# Mutating a helical minibinder against a WXG protein from Eubacteriales

Target, a member of the WXG100 protein family from Eubacteriales: MASFQEFILGKNIVLDEEEFTKASEDFKELAGKIDSLYKDITDMLTDIKTGFDSPAGKKFVNSCENALLEPLERQKTVVTHIADNLTSARNSYRSVFEEYREAAKSMSPE

Starting binder, 65 residues: MDLEEKVSRFISVFEDLLSYFGSSSNPEASSIAEFIAEFYVKILLPLAEELIKEYEEEEKKKKKK

Backbone model:
Amino acid sequence: MASFQEFILGKNIVLDEEEFTKASEDFKELAGKIDSLYKDITDMLTDIKTGFDSPAGKKFVNSCENALLEPLERQKTVVTHIADNLTSARNSYRSVFEEYREAAKSMSPE
Amino acid sequence: MDLEEKVSRFISVFEDLLSYFGSSSNPEASSIAEFIAEFYVKILLPLAEELIKEYEEEEKKKKKK
């Protein structure tokens, strides 16, 4: 996969450190919500599974596990990866920004 | 809680989830909302209907016999 940093920069977004931090925090919050959803749905499916052992009940639970829970876990992984990459990009640019700021100070004519 | 109420509660959670993810400004939340909406219509509602129908037919067999 091409790096997530290339994807973000390919959108021609003017980025600074605070924007990276805010974006990373937004994606982390979303990952947490997906996780809560995963757990709530798992609990409800367990409740249905233990109460109903019929062919349609088994099909209901299995289909939700395969068509809902597995994709949700993949979505959480993607969102977490995005958040981590934004934090990494922020840390990389922080070092470069400090070097630029020091250079700009030395260029002040007056 | 009986089967119909458990399934109804399960379905109602998805309506709340569509509202939550659909109202978020996060682009990945919009992706999740679209996924949940498609799952809801194409998979969840048909499966829930099939499950309720099977349950009602099994109850008829118990009362008949």
């Amino acid at each position: 996969m091409a790096s997530f940093q290339e994807f973000i920069l390919g959108k021609n977004i003017v980025l600074d450190e605070e924007e990276f931090t805010k974006a990373s925090e937004d994606f982390k919050e979303l990952a947490g919500k997906i996780d809560s959803l995963y757990k709530d749905i798992t609990d409800m499916l367990t409740d249905i599974k233990t109460g109903f052992d019929s062919p349609a009940g088994k099909k209901f639970v299995n289909s939700c596990e395969n068509a809902l829970l597995e994709p949700l876990e993949r979505q959480k992984t993607v969102v977490t990866h995005i958040a981590d990459n934004l934090t990494s990009a922020r840390n990389s640019y922080r070092s470069v920004f400090e070097e630029y700021r020091e250079a700009a100070k030395s260029m002040s004519p007056e | 809680m009986d089967l119909e109420e458990k399934v109804s509660r399960f379905i109602s959670v998805f309506e709340d989830l569509l509202s939550y993810f659909g109202s978020s400004s996060n682009p990945e939340a919009s992706s999740i909302a679209e996924f949940i909406a498609e799952f809801y219509v194409k998979i969840l509602l048909p499966l829930a209907e099939e499950l309720i129908k099977e349950y009602e037919e099994e109850e008829k067999k118990k009362k008949k016999k």

The site was a largely hydrophobic helical surface, running from target F27 and L30 past M44, F60 and L68 to a loop bearing F52 and S54. The binder laid two helices along it, with F10, F21, F35 and F39 against nonpolar side chains, and formed salt bridges from K6 to target D47 and from E50 to target K59.

All structures and outcomes here were predicted by a model, and none was measured. Each trial was compared with the current lead, initially the starting binder.

## Trial 1: E28->Y, I36->F, F39->R

Together, E28->Y, I36->F and F39->R were predicted to be roughly binding-neutral and were not kept. In the second helix, Y28 lost target I82 but hydrogen-bonded to target Q75. R39 traded packing on target C64, A67 and L68 for a hydrogen bond to the A67 backbone. F36 newly reached target L68, P71 and L72, so one ring may have compensated for the loss of another.

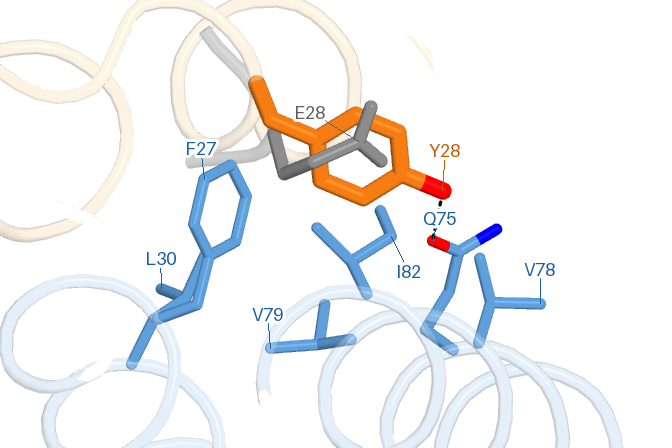
E28->Y near target F27, Q75, V79 and I82, with the old side chain gray, the new one orange and target residues blue. The close-ups each come from a single predicted structure, whose polar contacts are dashed; the discussion ignores those that don't recur across predictions.

## Trial 2: F14->Y, I32->L, E50->K

Here F14->Y, I32->L and E50->K were examined. Predicted binding was greatly diminished, and the set was dropped. The model could not place the binder reliably. F14 had touched target L68, I32 had met target L30 and I34, and E50 had paired with target K59. A buried hydroxyl, altered branching or charge repulsion could each have been responsible.

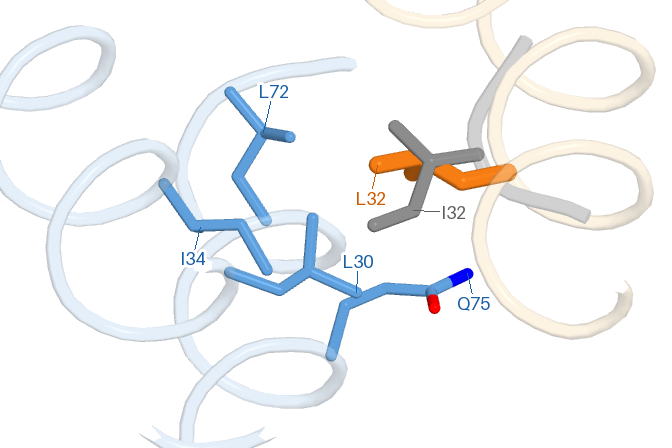
I32->L laid onto the earlier design's pose, near target L30, I34, L72 and Q75.

## Trial 3: A29->E

When A29->E was modeled, the complex was strongly destabilized, and the mutation was discarded. A29, early in the second helix, had rested on target L30. No dependable pose remained, suggesting that this nonpolar spot could not accommodate a larger, charged side chain.

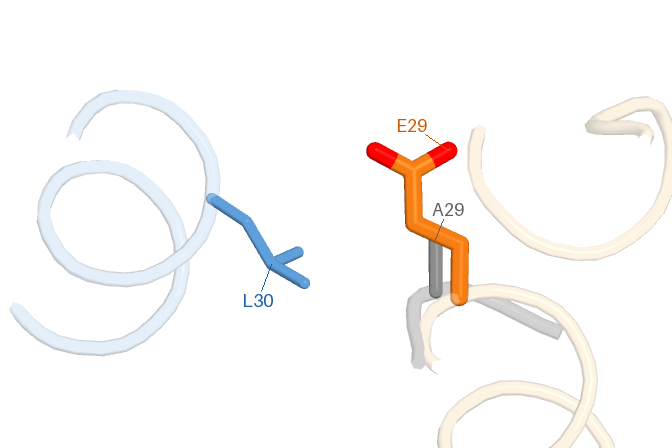
A29->E beside target L30.

## Trial 4: L3->M

In the predictions, L3->M appeared to be about neutral and was not retained. Near the binder's N-terminus, methionine kept leucine's contact with target F52 and added G51. Binder F10 also reached target I48, and binder L51 reached F52, but the extra packing brought no clear benefit.

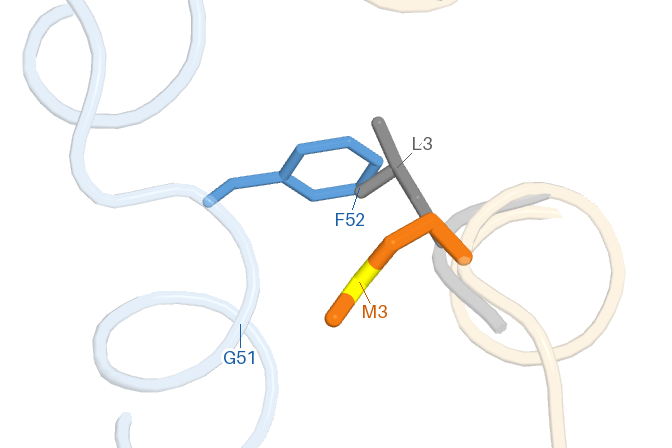
L3->M beside target G51 and F52.

## Trial 5: F39->G

F39->G was a large predicted loss for binding and was rejected. The ring had covered target C64, A67 and L68, and without it the binding mode became uncertain. Glycine probably left a cavity and loosened the helix. Arginine had been tolerated here in trial 1, but it favors helices more and had arrived alongside F36.

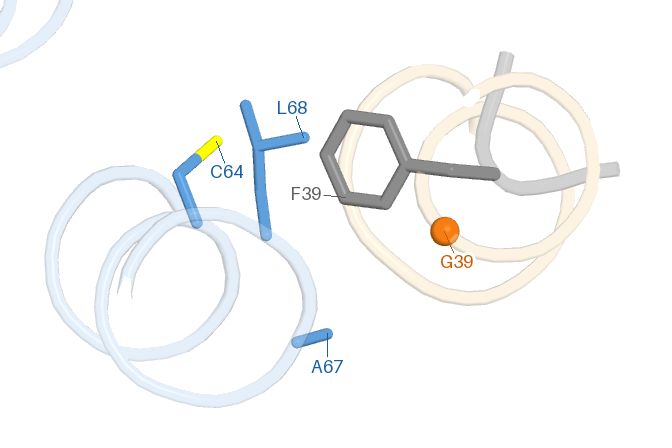
F39->G laid onto the earlier design's pose, near target C64, A67 and L68.

## Trial 6: A48->L

Here A48->L was examined. Computed binding was diminished, so the current lead stood. A48, in the second helix, had only grazed target F60, and the variant had no well-defined placement. Leucine may have been too bulky for that space.

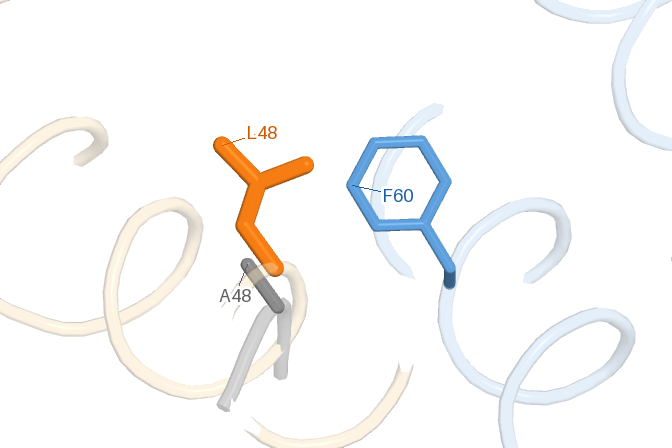
A48->L beside target F60.

## Trial 7: K6->L, F21->N, L47->F

When K6->L, F21->N and L47->F were modeled, the complex was essentially unaffected, and the set was not kept. L6 exchanged the salt bridge to target D47 for packing on target I48, F52 and F60, while F47 spread over target F52, A56, G57 and F60. N21 gave up the ring's contacts with target L30, K33, I34 and L37. Gains at one end of the site may have offset losses at the other.

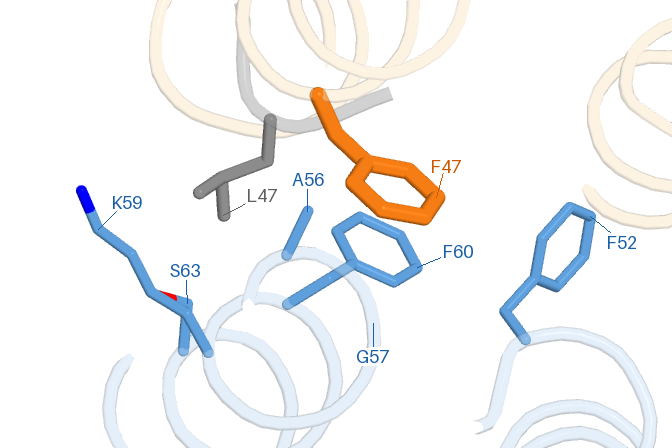
L47->F near target F52, A56, G57, K59 and F60.

## Trial 8: L47->E

According to the model, L47->E appeared to boost binding, and the variant became the current lead. Leucine had lain against target K59 and F60. Glutamate kept the K59 contact, left F60 and hydrogen-bonded to target S63. An acid plausibly suited this polar edge, although no salt bridge was seen. Elsewhere, binder L3 and F10 gained target I48 and binder L51 gained target F52, while binder E54 lost its hydrogen bond to target S54.

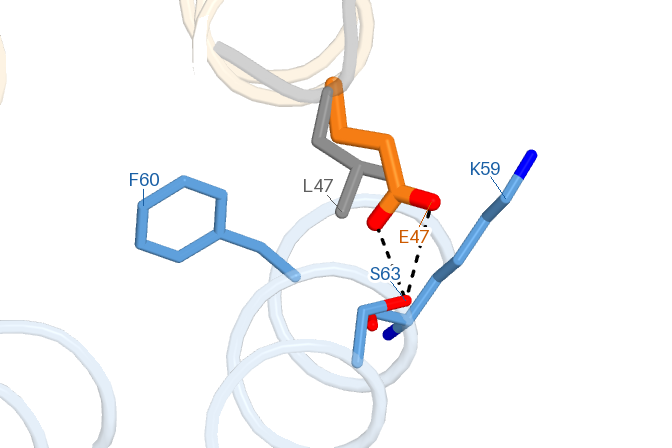
L47->E near target K59, F60 and S63.

## Trial 9: P27->F

P27->F was a predicted loss for binding and was dropped. The proline had made no lasting target contact, whereas the new ring met the target's own F27. However, binder F21 lost target L37, and binder E28 lost a hydrogen bond to target Q75. Proline may have helped position the start of the second helix.

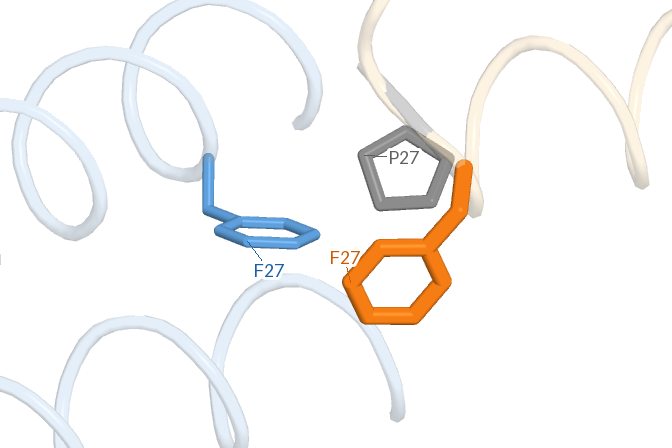
Binder P27->F beside target F27.

## Trial 10: L3->Q

Here L3->Q was examined. Predicted binding was enhanced, and the mutation joined E47 in the current lead. Position 3 shifted from target I48 and F52 to G51 and F52. Binder V7 gained target F52, and binder E54 recovered its hydrogen bond to target S54. Methionine had touched the same pair without benefit, so these contacts alone did not explain the gain; a polar group may have suited the helix end.

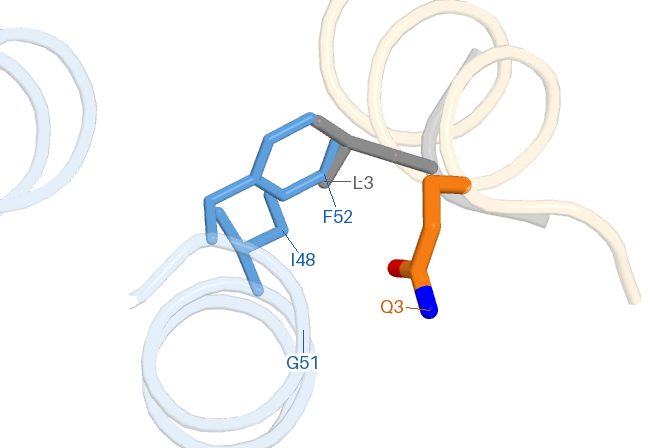
L3->Q near target I48, G51 and F52.

## Trial 11: L51->Y

When L51->Y was modeled, the complex was little affected, and leucine was retained. L51, in the second helix, had packed against target F52, A56 and F60. Tyrosine left F60, added I48 and G57, and hydrogen-bonded to the backbones of I48 and F52. The cost of burying polar groups may have canceled the value of those bonds.

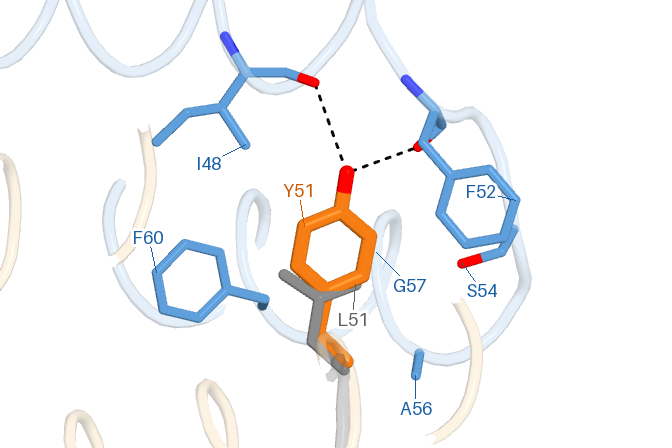
L51->Y near target I48, F52, A56, G57 and F60.

## Trial 12: F14->M, L17->A, S31->A

In the predictions, F14->M, L17->A and S31->A together appeared to boost binding, and all three entered the current lead. In the first helix, M14 kept target L68 and added I41, while the smaller A17 still touched target L37. A31 only brushed target Q75, where serine had made no persistent contact. Binder R9 gained target M44, though K6 lost its salt bridge to target D47. Closer seating or alanine's helix preference could have helped, but no mutation was tested alone.

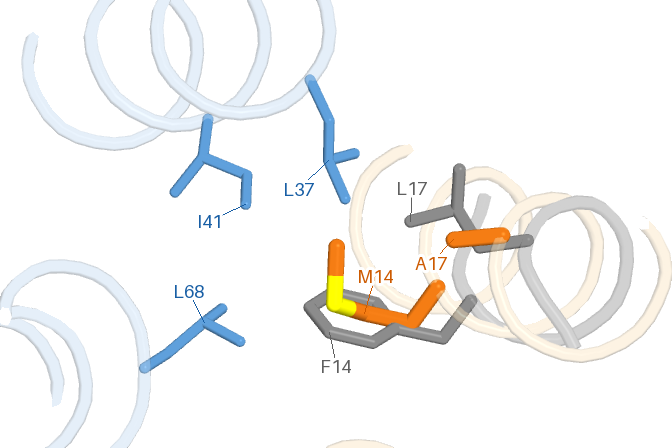
F14->M and L17->A near target L37, I41 and L68.

## Trial 13: Y55->W

Y55->W was predicted to be about binding-neutral and was not kept. Both rings, late in the second helix, packed against target F52. The larger one found no new partner, suggesting that tyrosine was sufficient.

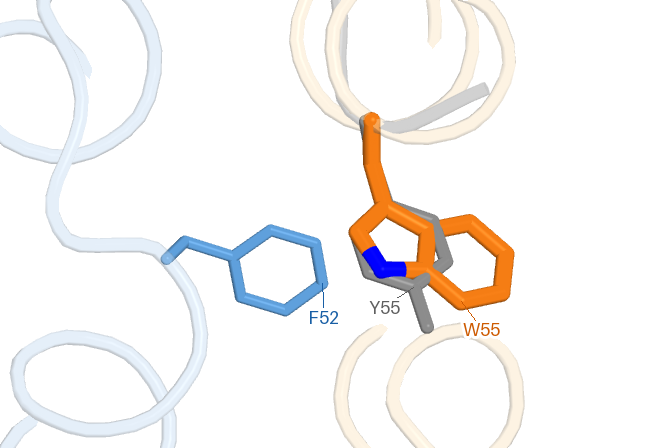
Y55->W beside target F52.

## Trial 14: R9->K

Here R9->K was examined. Modeled binding was essentially unaffected, and arginine stayed. Both side chains lay against target M44 from the first helix, presumably through the aliphatic stem they share.

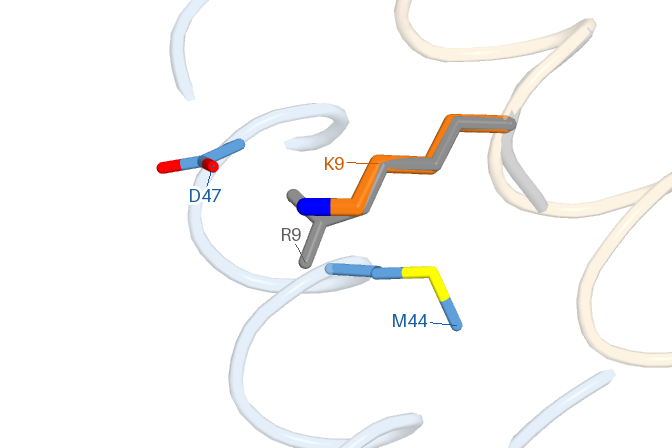
R9->K near target M44 and D47.

## Trial 15: E58->Y

When E58->Y was modeled, the complex was about as stable as before, and the current lead stood. Neither residue, near the binder's C-terminus, engaged the target consistently, so the ring likely had nothing to pack against.

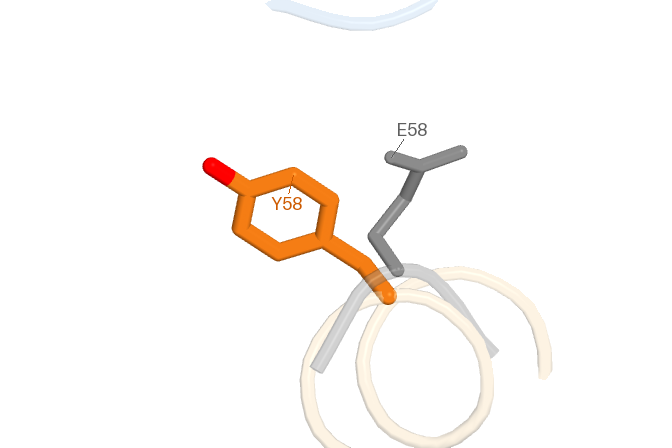
E58->Y, with no target residue close enough to be drawn.

## Trial 16: A17->R, E28->Q, E54->Q

According to the model, A17->R, E28->Q and E54->Q together appeared to be neutral, and none was kept. R17 retained target L37 and added a salt bridge to target D40, while Q28 kept target F27 and V79 but lost I82. Q54 preserved glutamate's hydrogen bonds to target S54 and the A56 backbone, which evidently did not require a charge.

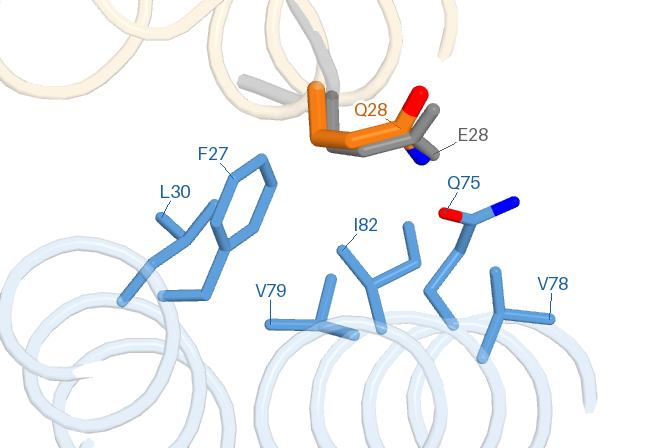
E28->Q near target F27, Q75, V79 and I82.

## Trial 17: E56->R

E56->R was predicted to be roughly binding-neutral and was not retained. Neither side chain at this late second-helix position made a stable target contact, which probably explained why reversing the charge mattered so little.

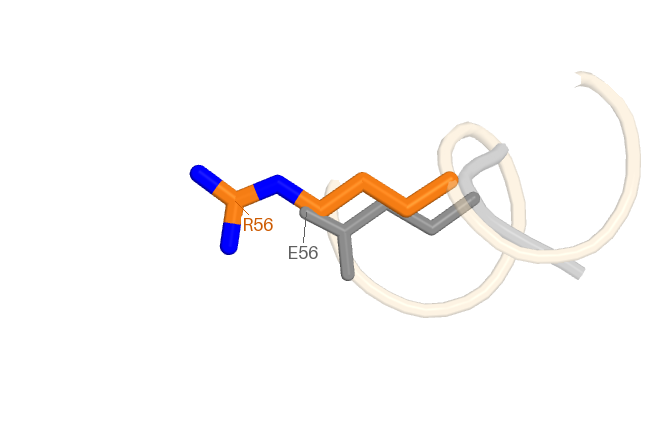
E56->R, with no target residue close enough to be drawn.

## Trial 18: F10->L, S25->G, L51->Y

Here F10->L, S25->G and L51->Y were examined. Predicted binding was largely unaffected, and the set was not kept. L10 held target I41, M44, I48 and F60 but no longer reached L45, C64 or L68. Loop position 25 stayed clear of the target, and Y51 repeated its contacts from trial 11. Since Y51 alone had been neutral, leucine seemed an adequate filler for this pocket.

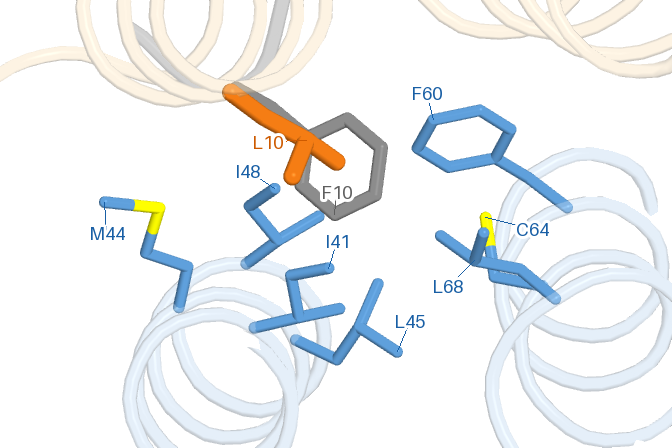
F10->L among target I41, M44, L45, I48, F60, C64 and L68.

## The final design

The best design came from trial 12 and carried L3->Q, F14->M, L17->A, S31->A and L47->E. It was predicted to bind far better than the start, with a confidently modeled interface.

Final sequence: MDQEEKVSRFISVMEDALSYFGSSSNPEASAIAEFIAEFYVKILLPEAEELIKEYEEEEKKKKKK

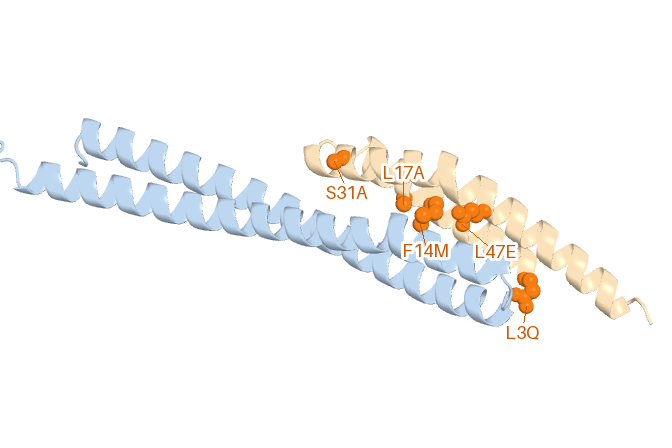
The final complex, with the target pale blue, the binder pale orange and side chains that differ from the start as orange spheres.

## What this target wants from a binder

The predictions favored a hydrophobic center. Binder F10 and M14 covered the patch around target I41 and L68, with F35 and F39 alongside, and L44 and L51 met target F60. At the ends, binder F21 and I32 lay against target I34, and V7 and Y55 against target F52. Some combinations tolerated leucine at position 10 or the loss of the ring at 21 or 39.

At the edges, the predictions favored polar side chains on the binder: glutamine at 3, glutamate at 47 beside target K59 and S63, and a hydrogen-bonding residue at 54. They also favored keeping binder A29 and A48 small and retaining P27, while alanines at 17 and 31 had support only together with M14.

The changes to avoid were glutamate at 29, glycine at 39, leucine at 48, phenylalanine at 27 and the combination of Y14, L32 and K50. Larger rings at 51, 55 and 58 brought no predicted gain.